Variants of an antibody Fv against an Xre/MbcA/ParS-like antitoxin

The binder covers a largely helical surface, of mixed nonpolar and charged character, on the antitoxin Xre/MbcA/ParS-like toxin-binding domain-containing protein. All structures and effects on binding come from computational prediction, not measurement.

Target sequence: MNAAVLNSIARSIEEIERRGGLRGTDIANLTDVSKATVSRWRSGSAKPQPKNELVLADLVYVIKRLEDYYTDEEIRSWLYARHPQLNGERAVDLIHQERTLEVLKVLDRLDSEGYL

Starting Fv: VH: QVQLQQSGPRLVRPSQTLSLTCAISGDSVSSSFSIWSWIRQSPSRGLEWLGRTYLLRQWLNDYAVSVKSRITVNPDTSRNQFTLQLNSVTPEDTALYYCARGSLIDFAFDIWGQGTLVTVSS VL: QSALTQPASVSGSPGQSITISCTGTSSGGVRLDFLSWYQQHPDKAPKVLLYEVSKRASGVSSRFSGSKSGNTASLTISGLQAEDQADYHCSSVTPSGKLVFGGGTKLTVL

In silico complex, binder last:
Amino acid sequence: MNAAVLNSIARSIEEIERRGGLRGTDIANLTDVSKATVSRWRSGSAKPQPKNELVLADLVYVIKRLEDYYTDEEIRSWLYARHPQLNGERAVDLIHQERTLEVLKVLDRLDSEGYL
Amino acid sequence: QVQLQQSGPRLVRPSQTLSLTCAISGDSVSSSFSIWSWIRQSPSRGLEWLGRTYLLRQWLNDYAVSVKSRITVNPDTSRNQFTLQLNSVTPEDTALYYCARGSLIDFAFDIWGQGTLVTVSS
Amino acid sequence: QSALTQPASVSGSPGQSITISCTGTSSGGVRLDFLSWYQQHPDKAPKVLLYEVSKRASGVSSRFSGSKSGNTASLTISGLQAEDQADYHCSSVTPSGKLVFGGGTKLTVL
Repeated sequence: MNAAVLNSIARSIEEIERRGGLRGTDIANLTDVSKATVSRWRSGSAKPQPKNELVLADLVYVIKRLEDYYTDEEIRSWLYARHPQLNGERAVDLIHQERTLEVLKVLDRLDSEGYL
Repeated sequence: QVQLQQSGPRLVRPSQTLSLTCAISGDSVSSSFSIWSWIRQSPSRGLEWLGRTYLLRQWLNDYAVSVKSRITVNPDTSRNQFTLQLNSVTPEDTALYYCARGSLIDFAFDIWGQGTLVTVSS
Repeated sequence: QSALTQPASVSGSPGQSITISCTGTSSGGVRLDFLSWYQQHPDKAPKVLLYEVSKRASGVSSRFSGSKSGNTASLTISGLQAEDQADYHCSSVTPSGKLVFGGGTKLTVL
């Protein structure tokens, strides 16, 4: 078994916390689990259900896209802020509602037009 | 443990479509955090990333600007593989083609196929 | 014209240390934090050595190390051995999330 496959969940949580400025409580809220459950994912003593793996993947991808524009503290602020481009919604709420593609569309505009 | 096995024709005529298949064993094309890429290598251009497919809520694709108008990379979940189609090939598309697994987390290509030398000539 | 520049060739003797550079262009915007290094022997597929600049892939000898300074990443091979003779490639990601490779470096041992 490939070591990268075995630890992708733990690595994703590390990236979310370190680069996205999110804490275990933020991840717990976004995945509808306890802080203790997130800690068990981080240690490898439990594996998230598929729906929660998707939330972790969403967060990693959104954070990596935001790193082109913002620092760690700014990324957290961006995720929790209300944005006109998201119709006044917060990115964290959209991700929690499985509407991450709407967040990605805003990021695509920043990459192609608002960033030039 | 994880292996990528390539297949497809090795000779293609100019203006036709180059099609290659990459079969995956020991992993799923639908795996979270995995990115499935095609990369080619020639003496004049070295290694060149062409494009990828990956699952993030829906199947997404990213393509290199140089081939974006001609390339399609598709997953095939029922056969656990992904494919390359490159339309309207010219002799400049002659190269050794690789499929590779990448990671959403670090973008490293940790598993590579064996390579397929494709010649485009009349 | 690659966004990542490598020397075409380097050489060293068995037992020595050598360094291969990979430099991003000032206008390219390549994210060196995600730089990877690959070793490729003749007629073989590339094999990942390092990722995220300095992290070794599973099973890779500690003789291979990586670092970055400014806009340049470096692969250092210590205790050079004959089997280290190969092509070496760097790779990273652009701001738009696309992958790029350096031009490659041919390492000759003796």

H: and L: mark the binder's heavy and light chains, and unprefixed residues belong to the target. Numbering is sequential along each chain. Each round modifies the running best, initially the starting Fv.

1. H:L56W and L:R31W replace a leucine resting on A57 and Y61 and an arginine that salt-bridges E67 and D68 and hydrogen-bonds to the K64 backbone. Together they greatly decrease predicted affinity. No reliable pose emerges, so neither swap can be singled out, though crowding and lost charge pairing are plausible causes.

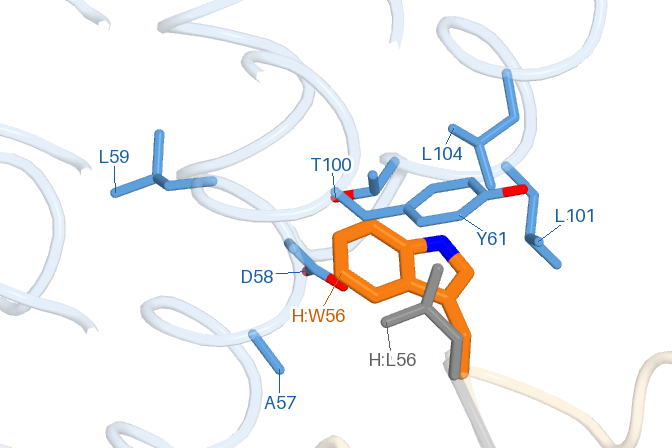
H:L56W laid onto the earlier pose near A57 and Y61, with the old side chain gray, the new one orange and target residues blue. Here and below, any dashes link polar atoms that lie close in one sampled model; only those that persist from model to model count as bonds in the text.

2. H:L60H alters a residue grazing target L104, while H:I105F replaces an isoleucine that lies against S8 and R11 and bonds to K64 through its backbone. The variant's predicted affinity sinks far below the running best. Its placement is uncertain; the phenyl ring may fit poorly, but the histidine could also contribute.

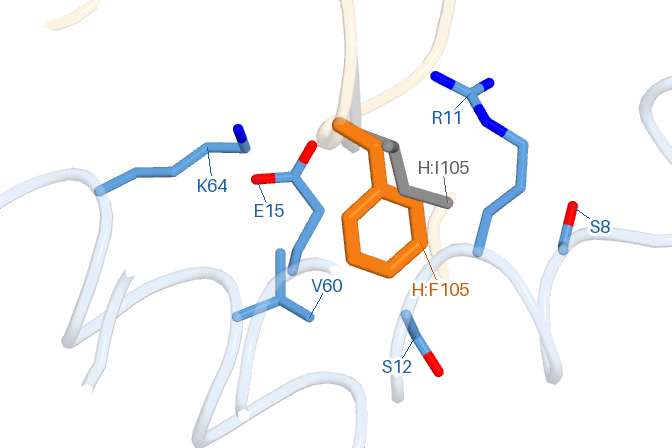
H:I105F laid onto the earlier pose near S8, R11 and K64.

3. H:F33Y adds a hydroxyl to a ring seated among S8, I9, S12, L56 and A57. Carrying it, the binder is predicted to interact far more weakly than the running best. No dependable pose results, suggesting that this pocket lacks room or a partner for the hydroxyl.

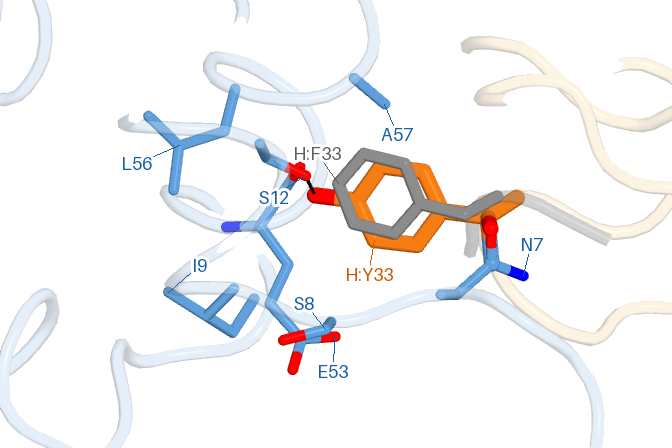
H:F33Y among S8, I9, S12, L56 and A57.

4. L:K55W removes a positive charge close to the similarly charged R11. The change seems to hurt predicted binding badly. The binder finds no convincing position, and the earlier contacts do not explain the loss, since relieving repulsion would ordinarily help.

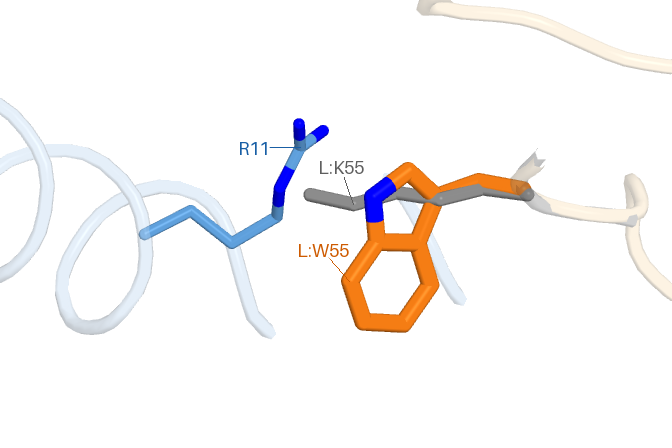
L:K55W laid onto the earlier pose beside R11.

5. H:L56F and H:I105A enlarge the side chain on A57 and Y61 and trim the one on S8 and R11. The expected effect is much weaker binding. With no trustworthy pose, crowding at the first site and lost packing at the second both remain possible. The starting Fv is still the running best.

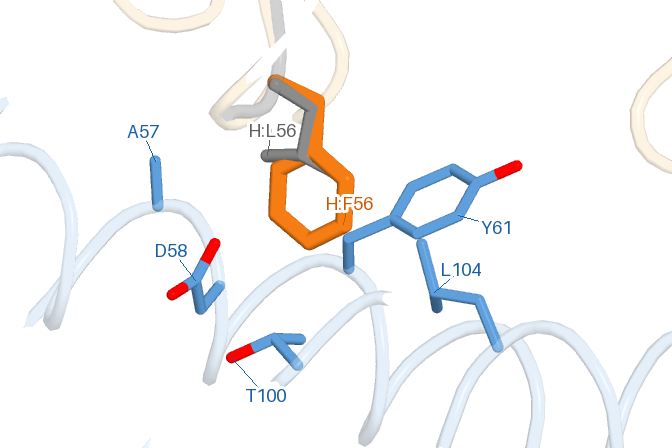
H:L56F laid onto the earlier pose near A57, D58 and Y61.

6. H:L104I moves the branch point of a CDR-H3 side chain touching A57, V60 and Y61. The swap increases predicted affinity and is carried forward. Isoleucine keeps V60 and Y61, though not A57 in this model, and H:S32 gains packing against E53. Its shape may seat the heavy chain more comfortably.

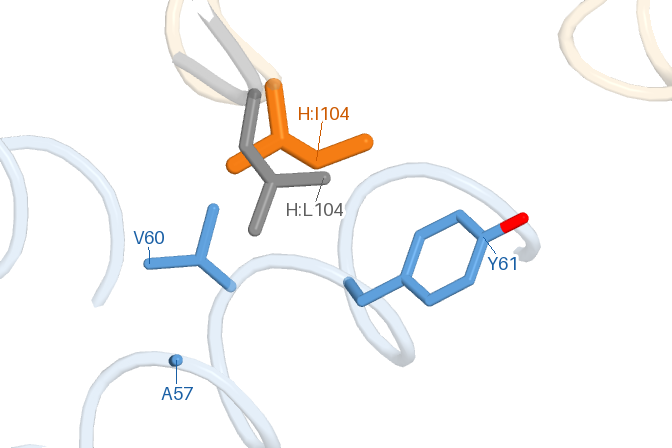
H:L104I beside A57, V60 and Y61.

7. H:F33G deletes the ring contacting S8, I9, S12, E53, L56 and A57. Computed affinity falls far below the running best. No pose is well defined, and glycine presumably leaves the pocket empty. Together with the tyrosine result, this suggests a close fit for phenylalanine.

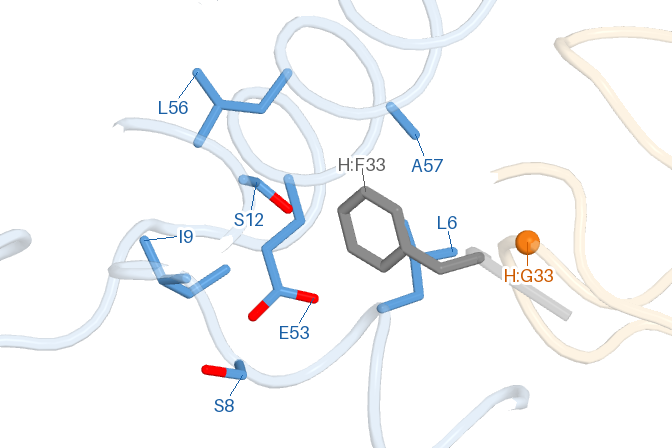
H:F33G among S8, I9, S12, E53, L56 and A57.

8. L:R31N and L:P95S replace an arginine, now paired with D68 and close to R19, and a proline brushing D68 and Y69. The modelled interaction is weaker than that of the running best. Asparagine only skims E67, and serine D68. Loss of the salt bridge is a likely cause, although removing proline may also loosen CDR-L3.

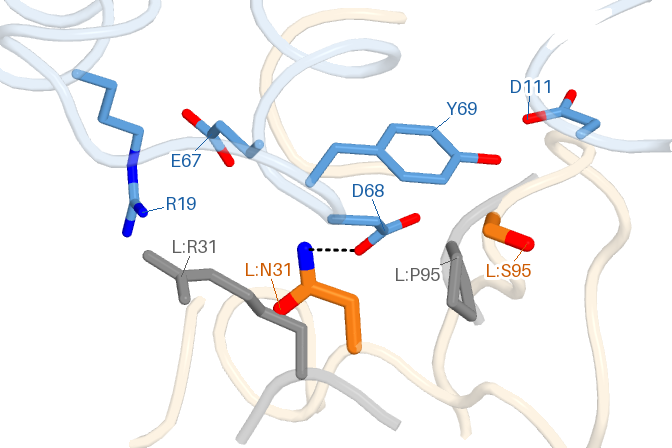
L:R31N and L:P95S near R19, E67, D68 and Y69.

9. L:G97L adds a side chain at a CDR-L3 position with no consistent target contact. The change seems to help predicted binding and joins the running best. Leucine lies against Y61, K64 and R65, probably burying more nonpolar surface. The pose shifts: H:R52 hydrogen-bonds to Y61, the H:I104 backbone bonds to K64, and H:L55 meets target L54, while H:R57 leaves L101.

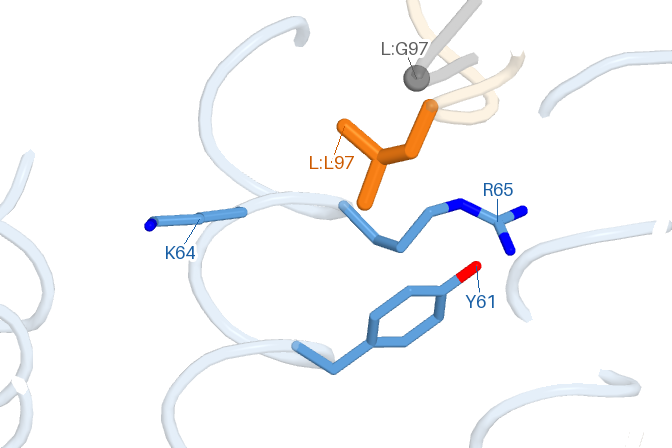
L:G97L beside Y61, K64 and R65.

10. H:D27P changes a residue without lasting target contact, and L:L97W replaces the leucine on Y61, K64 and R65. The expected result is far weaker binding, so leucine stays. Tryptophan touches K64 and bonds to its backbone but gives up Y61 and R65. The heavy-chain contacts gained in round 9 disappear, despite new packing against D58 and R11. Tryptophan may be too bulky, or proline may strain CDR-H1.

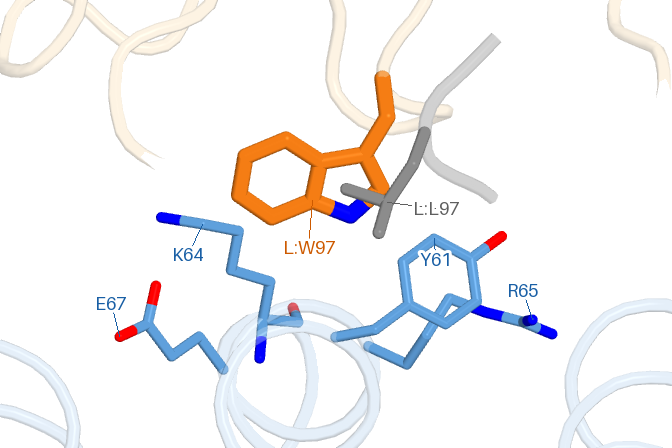
L:L97W near Y61, K64, R65 and E67.

11. H:S32G removes a side chain that touches and hydrogen-bonds to E53, while H:R101Y alters one with no stable target contact. The pair decreases predicted affinity and is set aside. Glycine scarcely reaches E53, tyrosine gains no steady partner, and the H:R52 bond to Y61 and the H:L55 contact with L54 lapse. The missing serine hydroxyl may matter, though an indirect effect through CDR-H3 is also possible.

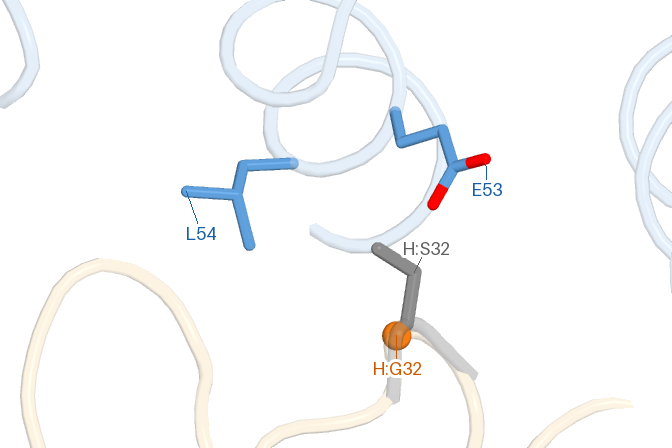
H:S32G beside target residues E53 and L54.

12. H:Y54L replaces a tyrosine that contacts and hydrogen-bonds to Y61, and L:F34Y adds a hydroxyl to a ring against R19 and K64. Predicted affinity rises above the running best, and both swaps are kept. L:Y34 hydrogen-bonds to K64 and E67, whereas H:L54 only grazes Y61. H:R57 gains packing against D58 and L101, and L:D33 no longer sits near the like-charged E67, but the H:L55 contact and H:I104 backbone bond are lost. The new polar bonds may outweigh these losses, although neither swap is tested alone.

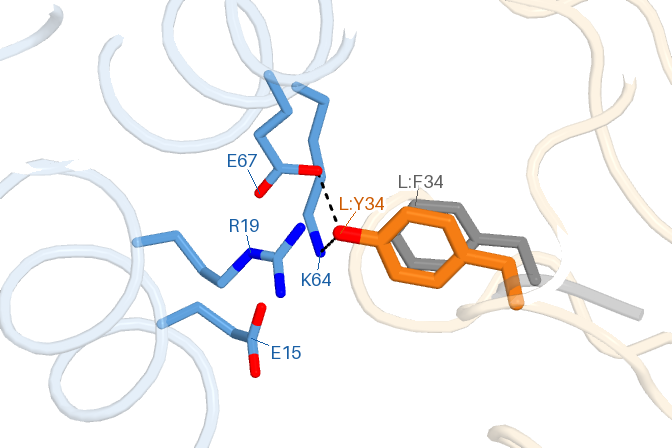
L:F34Y among E15, R19, K64 and E67.

13. H:R57A truncates an arginine that salt-bridges D58 and E98 and touches L101. The computed interaction roughly matches that of the running best, which keeps its arginine. Alanine touches E98 and bonds to D58 through its backbone. Packing gained at E53, L54 and Y61 may offset the missing bridges and further losses at S8, R11 and K64.

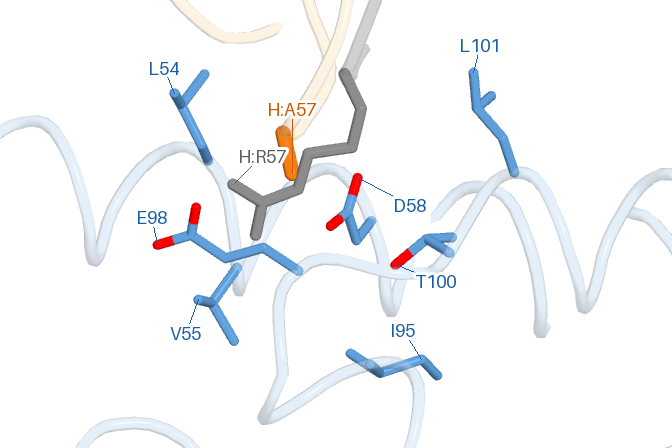
H:R57A near D58, E98 and L101.

14. L:R31K replaces an arginine currently bonded to E67 and the K64 backbone, and L:T94G removes a side chain lacking regular target contact. The pair seems to help predicted binding and is retained. Lysine lies along E67 and D68 and salt-bridges D68, which glycine just reaches. H:S32 and H:L60 gain packing against E53 and Y61, respectively, and H:I104 regains its K64 bond, while H:R52 loses its Y61 bond. A better-placed charge, a more flexible CDR-L3, or both may be responsible.

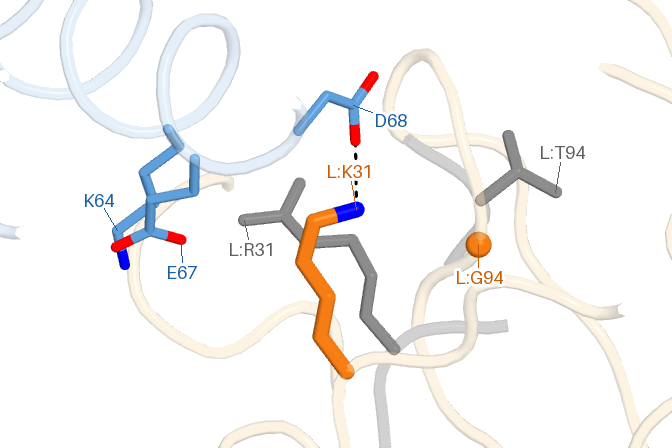
L:R31K and L:T94G near K64, E67 and D68.

The best design overall is that of round 14, carrying H:Y54L, H:L104I, L:R31K, L:F34Y, L:T94G and L:G97L. It ranks far above the start in predicted binding, with a confidently modelled interface.

Final Fv: VH: QVQLQQSGPRLVRPSQTLSLTCAISGDSVSSSFSIWSWIRQSPSRGLEWLGRTLLLRQWLNDYAVSVKSRITVNPDTSRNQFTLQLNSVTPEDTALYYCARGSIIDFAFDIWGQGTLVTVSS VL: QSALTQPASVSGSPGQSITISCTGTSSGGVKLDYLSWYQQHPDKAPKVLLYEVSKRASGVSSRFSGSKSGNTASLTISGLQAEDQADYHCSSVGPSLKLVFGGGTKLTVL

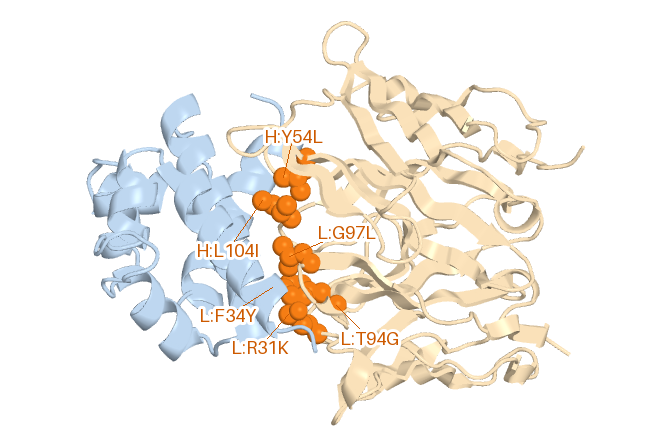
The whole final complex, with the target pale blue, the binder pale orange and side chains that differ from the start as orange spheres.

The predictions favor closely fitted nonpolar side chains at the center of this site: phenylalanine at H:33 between I9, L56 and A57, isoleucine at H:104 on V60 and Y61, and leucine at L:97 across Y61, K64 and R65. Single swaps support these three choices. Paired swaps give less direct support for keeping the aliphatic H:L56 and H:I105.

Around that center, they favor polar partners for the target's acidic residues: serine at H:32 for E53, tyrosine at L:34 for E67, and a positive charge at L:31 for E67 or D68, all inferred from paired swaps. The H:R57 salt bridges appear replaceable. The predictions argue against removing or hydroxylating the H:F33 ring and against tryptophan at L:55. With less certainty about the individual cause, they also disfavor bulky aromatics at H:56, H:105, L:31 and L:97.